# Fitting a nanobody to the strands of ribosomal protein uL18

The surface covered by this nanobody was a group of β-strands on uL18, a protein of the bacterial large ribosomal subunit, together with adjoining loops and part of a helix. It offered a mixture of aromatic rings, small nonpolar side chains and polar groups. All structures and binding effects described here were predicted by computation, and none was measured in a laboratory.

Target sequence: MGKINPKESAREKRVKRIRKNISGTPERPRLRVFKSAKHIYCQIIDDVGGNTLAAMSTVDKGMIAADIKGKAEKARQVGLRIAELAKGKGIEKVVFDRGGYIYHGRVKALSDGAREGGLDF

Starting nanobody sequence: QVQLQESGGGSVQAGGSLRLSCVASGSTSPSIVTDWYRQAPGKQRELVAGIFNGGVTHYGDFVKGRFTISRDNAKNTVYLQMDSLKPEDTAVYYCAALYYEGAYSLRQYWGHGTQVTVSS

In silico complex, binder last:
């Protein structure tokens, strides 16, 4: 199977179309999630202006110092902290970009924390 | 006071490679995230790639596996390896890095940019 077939090409077009519907603006920037086996990261991006406005992760010095137990609770705290940073920049609303990850576990916990911290999405 | 300096830009033929470097100075802490952006004439500036302090990387969709972002913490340098270059990759490439400025504020610093020109 060394060539592209119509079924695979159609899937690629659907993925690209979905990503076109998630774009951040200065007034409602994009909250994008990334993760590895041990850590979760997020970034708030203004796609129009081409800027990164805020970022937070479980490898952040303050997160490590807090000595939080449990991967889900760490993810929720990342969400709370990204919301705090966003508020400091006058950001109240975001569009959530789960980055191709399934919306559960640590990704959902981060989203819950961000909403609890006051981000509207 | 953080300063970022890009290098490694230049002119290459399509299919060629370039390695961009972004050297950071003036900080005692690593950046939260360091990104490469690009801006072609008449286009909006767009995210090319980024690397978090923990090593997680991400790329713009147009990259399609052709570019690789990496970091050498000992040299305070972030690299962008650009392979299989196309004429549409022609742009000014900027390094941008996000840092804490105090306990609860953030600042993004920008380099001056380096020109990449890809001819057919």
């Amino acid at each position: 199977m060394g060539k592209i077939n119509p079924k695979e090409s159609a899937r690629e077009k659907r993925v690209k179309r979905i990503r076109k519907n998630i774009s951040g603006t200065p007034e409602r920037p994009r909250l994008r999630v990334f993760k590895s086996a041990k850590h979760i990261y997020c970034q708030i991006i203004d796609d129009v202006g081409g800027n990164t406005l805020a970022a937070m992760s479980t490898v952040d010095k303050g997160m490590i110092a807090a000595d939080i137990k449990g991967k889900a609770e760490k993810a929720r705290q990342v969400g709370l902290r990204i919301a705090e940073l966003a508020k400091g920049k006058g950001i109240e609303k975001v569009v959530f970009d789960r980055g191709g990850y399934i919306y559960h576990g640590r990704v959902k916990a981060l989203s819950d924390g961000a909403r609890e911290g006051g981000l509207d999405f | 006071q953080v300063q970022l300096q890009e290098s490694g830009g230049g002119s290459v033929q399509a299919g060629g490679s370039l390695r961009l470097s972004c050297v950071a100075s003036g900080s005692t802490s690593p950046s939260i995230v360091t990104d490469w952006y690009r801006q072609a004439p008449g286009k909006q500036r767009e995210l090319v790639a980024g690397i978090f302090n923990g090593g997680v990387t991400h790329y713009g969709d147009f990259v399609k596996g052709r570019f690789t972002i990496s970091r050498d913490n000992a040299k305070n340098t972030v690299y962008l390896q650009m392979d299989s270059l196309k004429p549409e990759d022609t742009a000014v490439y900027y390094c941008a890095a996000l840092y804490y400025e105090g306990a609860y504020s953030l600042r993004q610093y920008w380099g001056h940019g380096t020109q990449v020109t890809v001819s057919s």

Residues are numbered sequentially along each chain, without an antibody numbering scheme. In the starting model, the nanobody's CDR2 loop lay against target Phe34 and Tyr41, while CDR1 met Gln43, Thr52 and Ala55. CDR3 reached Ala54, Asp60 and the target helix bearing Leu85 and Lys89. The nanobody's framework also took part, with Tyr37 and Arg45 hydrogen bonding along the target stretch from Gly49 to Thr52.

Each design made one substitution in the running best, which at first was the starting nanobody, and was compared with it.

## The central strands and the Asp60 loop

The first design changed nanobody Asp35 to Arg. The aspartate, in CDR1, had formed hydrogen bonds with target Gln43 and Thr52. Binding under this substitution was predicted to be severely impaired, and it was discarded. The variant could not be placed reliably on the target. A long, positive side chain probably could not reproduce the bonds that a short carboxylate had accepted at close range.

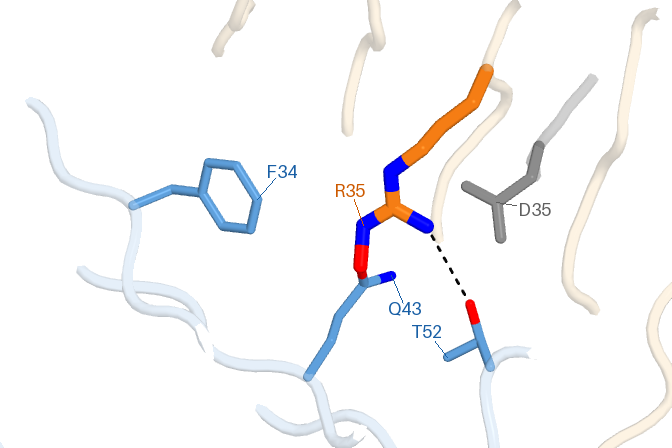
Nanobody Asp35 to Arg beside target Phe34, Gln43 and Thr52, with the old side chain in gray, the new one in orange and target residues in blue. The close-ups each come from a single predicted structure, whose polar contacts are dashed; the description keeps to bonds found in a majority of the models.

In CDR3, Tyr100 had rested against target Asp60 and made a hydrogen bond with it. After the substitution of Tyr100 to Arg, the nanobody showed a clear gain in predicted affinity, and this design became the running best. The arginine formed a salt bridge with Asp60. The likely benefit was that a charged partner suited the target's carboxylate better than a neutral hydroxyl had.

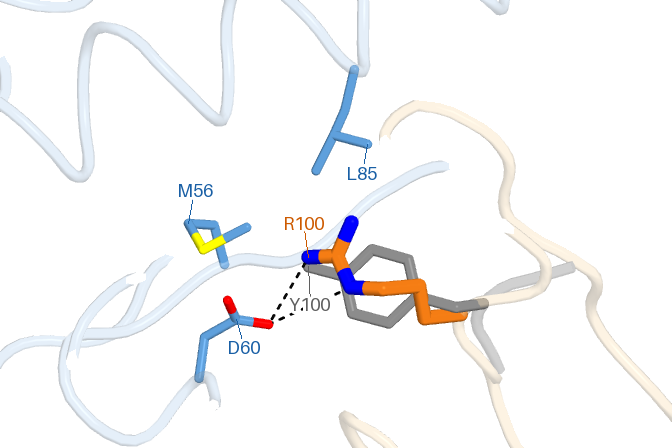
Nanobody Tyr100 to Arg, with target Met56, Asp60 and Leu85.

The next design, carrying Arg100, changed Val33 to Arg. This CDR1 valine had only grazed target Gln43, Thr52 and Ala55. There was reason to expect much weaker binding, so the valine stayed. No dependable model of the complex emerged. Although valine made little contact, it faced the middle of the site, where there may have been no room for a side chain as long and as charged as arginine.

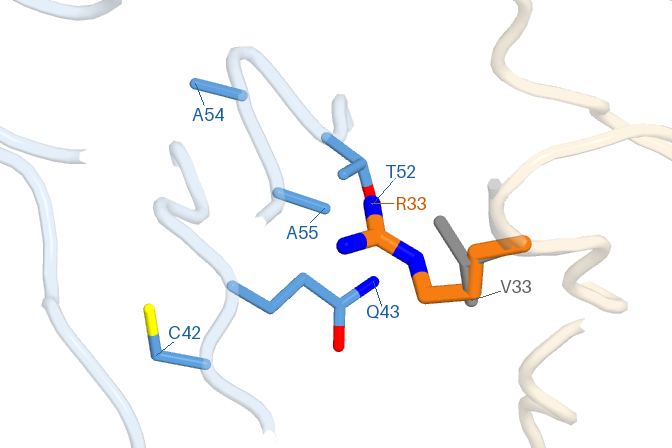
Nanobody Val33 to Arg, laid onto the earlier design's pose, with target Cys42, Gln43, Thr52, Ala54 and Ala55.

Leu98 of CDR3, which lay against target Ala54 and Ala55, was then changed to Asn. Predicted binding under this substitution was greatly impaired, and it was dropped. The bound arrangement became uncertain. Alanine methyl groups offer no hydrogen bonds, so an amide placed against them would probably give up its water without compensation, while also losing leucine's hydrophobic contact.

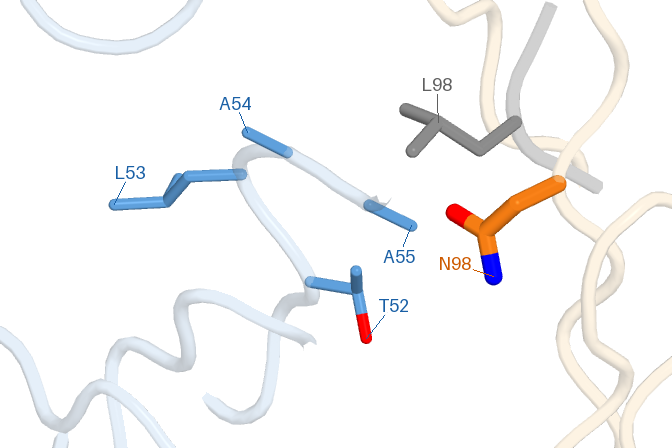
Nanobody Leu98 to Asn, with target Thr52, Leu53, Ala54 and Ala55.

## The flanks of the site

In CDR2, nanobody Gly54 had made only glancing contact with target Tyr41 and Val59. After the change of Gly54 to Ile, the nanobody showed a large loss in predicted affinity, and the glycine was retained. The model no longer gave a trustworthy placement. Glycine permits backbone angles that are unfavorable for a β-branched residue, so isoleucine may have distorted the loop, or it may simply have crowded the target.

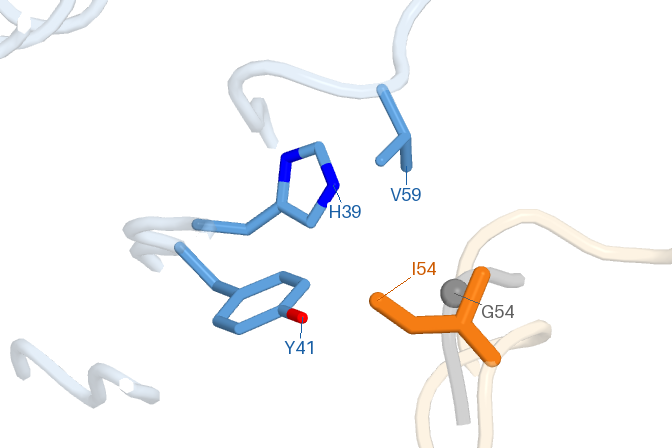
Nanobody Gly54 to Ile, with target His39, Tyr41 and Val59.

On the opposite flank, Leu106 of CDR3 sat between strand and helix, touching target Ala54, Leu85 and Lys89. There was reason to expect that Leu106 to Trp made binding far weaker, and it was not carried forward. How this variant would sit on the target was unresolved. Both residues are hydrophobic, which suggested a problem of shape: the broad, rigid indole probably did not fit a space that suited leucine.

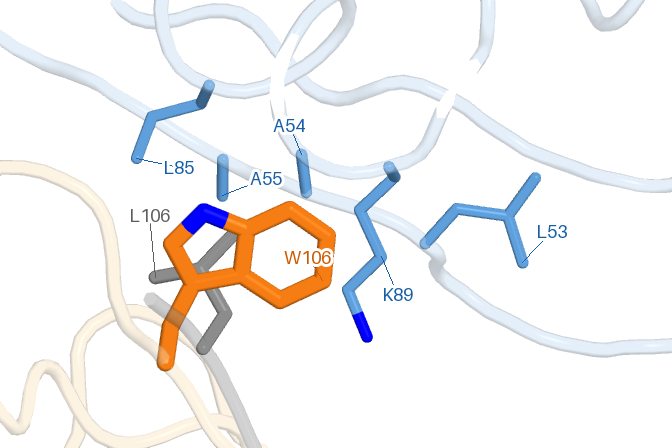
Nanobody Leu106 to Trp, with target Leu53, Ala54, Ala55, Leu85 and Lys89.

Further along CDR3, Gln108 had a hydrogen bond to the backbone of target Thr52. Under the substitution of Gln108 to His, computed binding was sharply impaired, and the running best was unchanged. Yet the histidine kept the backbone bond, leaned against Thr52 and formed a hydrogen bond to target Asn51. These contacts did not explain the loss, and they showed that a well-connected side chain need not mean a better design.

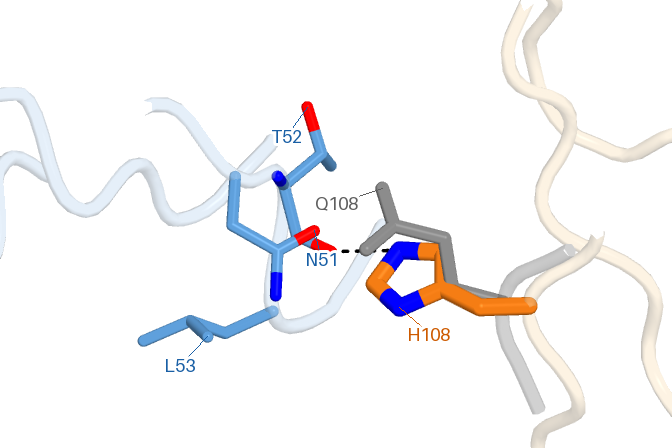
Nanobody Gln108 to His, with target Asn51, Thr52 and Leu53.

## The aromatic patch and neighboring Gln43

His58 of CDR2 had both pressed against target Phe34 and hydrogen bonded to Gln43. After His58 to Arg, predicted affinity fell far below that of the running best, and the substitution was rejected. No reliable binding geometry was found. Histidine's compact ring seemed to serve an aromatic and a polar neighbor at once, whereas arginine would carry its polar end farther out and add a positive charge.

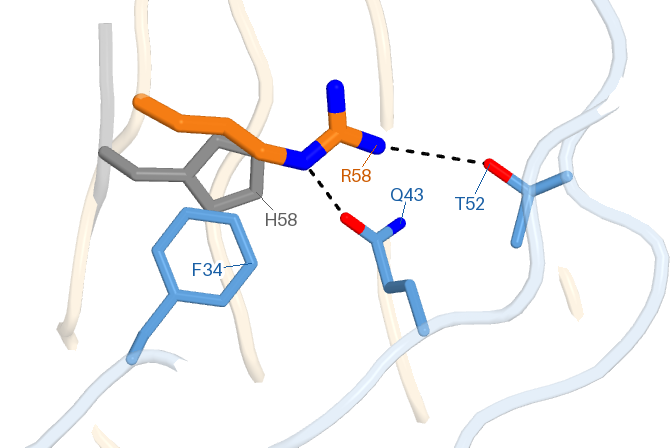
Nanobody His58 to Arg, with target Phe34, Gln43 and Thr52.

Nearby in CDR2, nanobody Val56, whose contact was with target Tyr41, was changed to Leu. There was reason to expect much stronger binding, and this design became the running best, carrying both Leu56 and Arg100. The leucine still touched Tyr41 and now also reached target Phe34 and Lys35. Its extra carbon and more distant branch point probably let it cover nonpolar surface that had been beyond valine's reach.

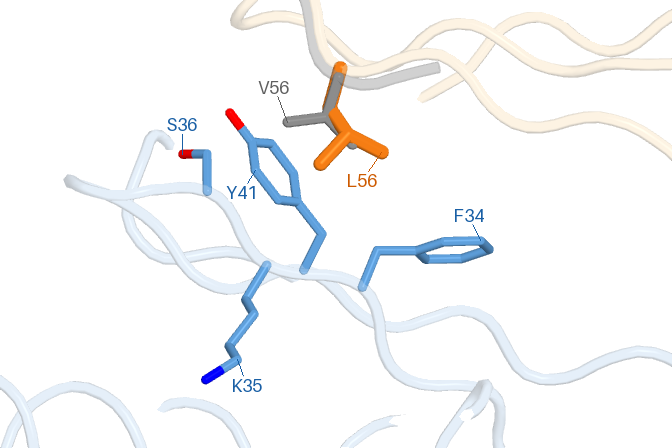
Nanobody Val56 to Leu, with target Phe34, Lys35, Ser36 and Tyr41.

On this new background, nanobody Asp35, the hydrogen-bonding partner of target Gln43 and Thr52, was changed to Leu. Binding was predicted to be plainly impaired, and the aspartate was kept. The leucine lay against Thr52 but could make neither hydrogen bond. Neighboring contacts shifted too: nanobody Leu98 gained target Thr52 and lost Ala55, while nanobody Phe52 lost target Cys42. Together with the arginine result, this suggested that the position needed a short hydrogen-bond acceptor, and that similar size alone was insufficient.

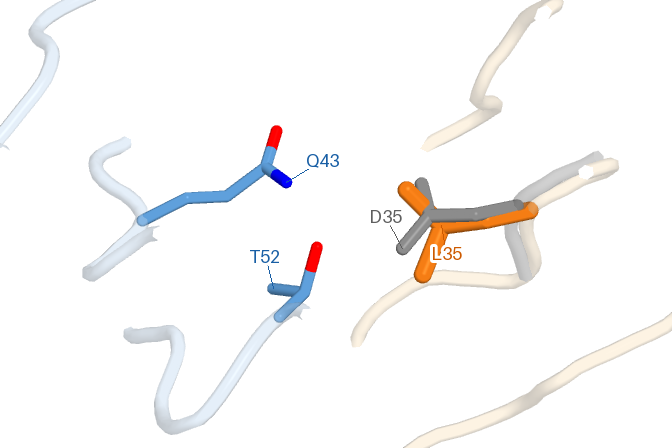
Nanobody Asp35 to Leu, with target Gln43 and Thr52.

Phe52 of the nanobody's CDR2 spread its ring across target Phe34, Tyr41, Cys42 and Gln43. After Phe52 to Leu, the nanobody showed a steep loss in predicted affinity, and the design was set aside. Its position on the target could not be established. Leucine preserved the hydrophobic character but probably lacked the flat shape and reach needed to fill this part of the interface.

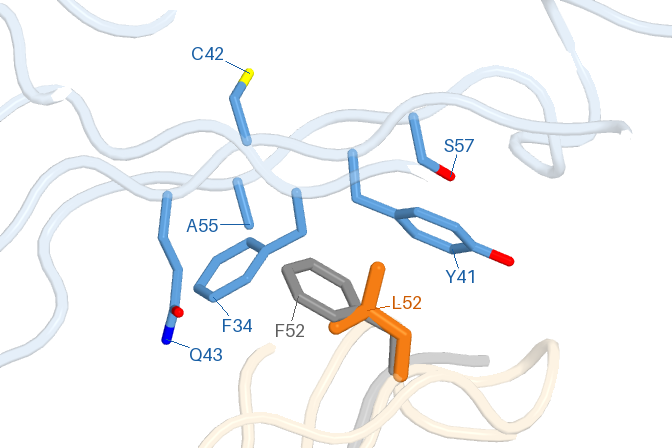
Nanobody Phe52 to Leu, laid onto the earlier design's pose, with target Phe34, Tyr41, Cys42, Gln43, Ala55 and Ser57.

## The helix edge and the strand face

Tyr104 of CDR3 had only brushed Glu84 and Leu85 on the target helix. There was reason to expect that Tyr104 to Asn made binding neither appreciably stronger nor weaker, so the running best stood. The asparagine touched Glu84 and hydrogen bonded to it, while a bond that nanobody Gln108 made to target Asn51 in the running best disappeared. The gain and loss may have offset each other, or a bond at this edge may have been worth little in competition with water.

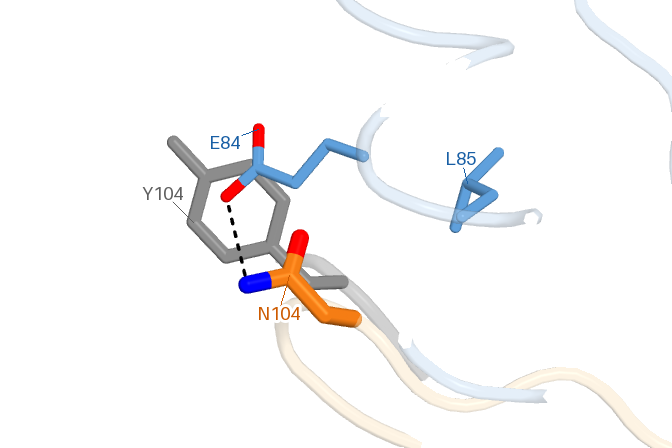
Nanobody Tyr104 to Asn, with target Glu84 and Leu85.

Another design changed nanobody Phe52 to Tyr, adding a hydroxyl to the ring that contacted target Phe34, Tyr41, Cys42 and Gln43. Binding under this substitution was predicted to be badly impaired, and phenylalanine remained. As with leucine, the complex could not be modelled with confidence. The hydroxyl may have clashed or been buried without a partner. The two variants together implied a close fit that depended on phenylalanine's particular outline.

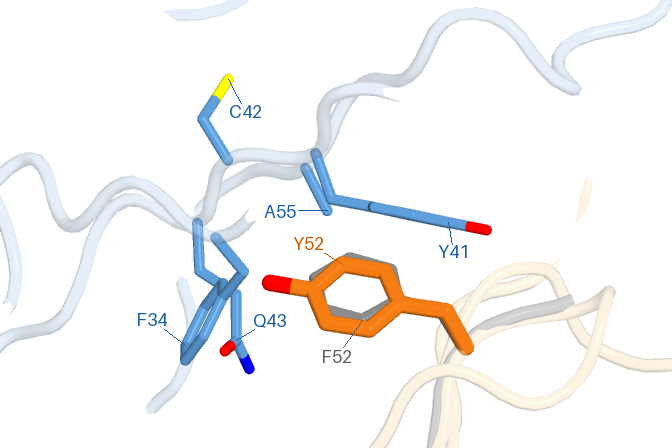
Nanobody Phe52 to Tyr, laid onto the earlier design's pose, with target Phe34, Tyr41, Cys42, Gln43 and Ala55.

At the helix, nanobody Tyr104, with its light contact to target Glu84 and Leu85, was changed to Trp. After this substitution, predicted affinity was roughly at parity with the running best, and the tyrosine was kept. The indole lay against target Arg81, Glu84 and Leu85. Since a small amide and a large ring both made contacts without changing the outcome, the position was probably peripheral and contributed little.

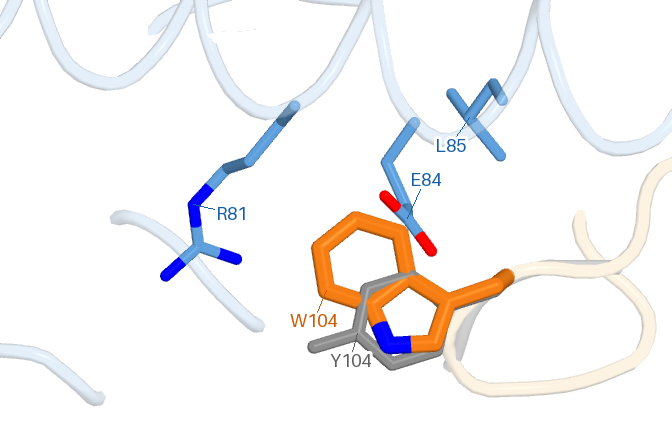
Nanobody Tyr104 to Trp, with target Arg81, Glu84 and Leu85.

In CDR1, Val33, just within reach of target Gln43, Thr52 and Ala55, was changed to Ile. There was reason to expect about the same binding, and the substitution was not adopted. The isoleucine made firmer contact with Gln43 and Ala55, but nanobody Phe52 lost its own contact with Gln43. One contact appeared to have been traded for another, consistent with a confined space that admitted an extra carbon but not an arginine.

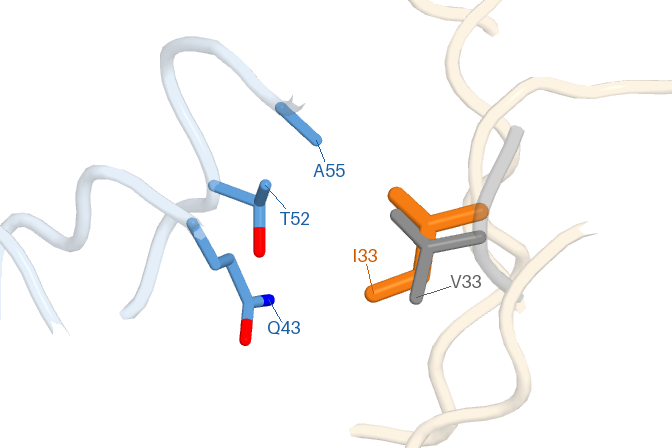
Nanobody Val33 to Ile, with target Gln43, Thr52 and Ala55.

## The assembled interface

The best design overall carried Tyr100 to Arg and Val56 to Leu. Its interface was modelled with confidence, and it was predicted to bind far better than the starting nanobody.

Final nanobody sequence: QVQLQESGGGSVQAGGSLRLSCVASGSTSPSIVTDWYRQAPGKQRELVAGIFNGGLTHYGDFVKGRFTISRDNAKNTVYLQMDSLKPEDTAVYYCAALYREGAYSLRQYWGHGTQVTVSS

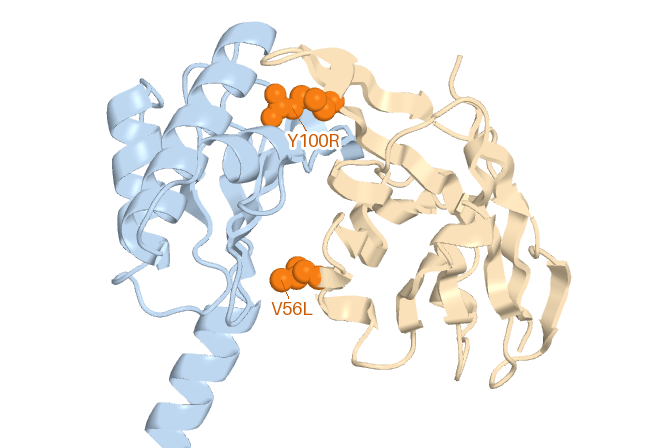
The whole final complex, with the target in pale blue, the nanobody in pale orange and the side chains that differ from the start as orange spheres.

## What uL18 asks of a binder

On the target's Phe34 and Tyr41 patch, the predictions favored phenylalanine at nanobody position 52, leucine at 56 and histidine at 58, with glycine at 54 in the same loop. They favored a short acceptor, Asp35, opposite target Gln43 and Thr52, and a positive side chain, Arg100, opposite target Asp60. Nanobody Leu98 and Leu106 suited the nonpolar surface around target Ala54, and Gln108 was preferred to histidine beside target Thr52. The framework's Tyr37 and Arg45 kept hydrogen bonds to the target backbone, although their importance was not tested.

The predictions argued against arginine at nanobody positions 33, 35 and 58, extra bulk at 54 and 106, a polar amide at 98, and leucine at 35. Even conservative replacements of nanobody Phe52 were disfavored. Position 33 accepted valine or isoleucine, and position 104 tolerated very different side chains without benefit. The computed gains came from matching an available charge and modestly lengthening a hydrophobic side chain, while leaving the closely fitted center intact.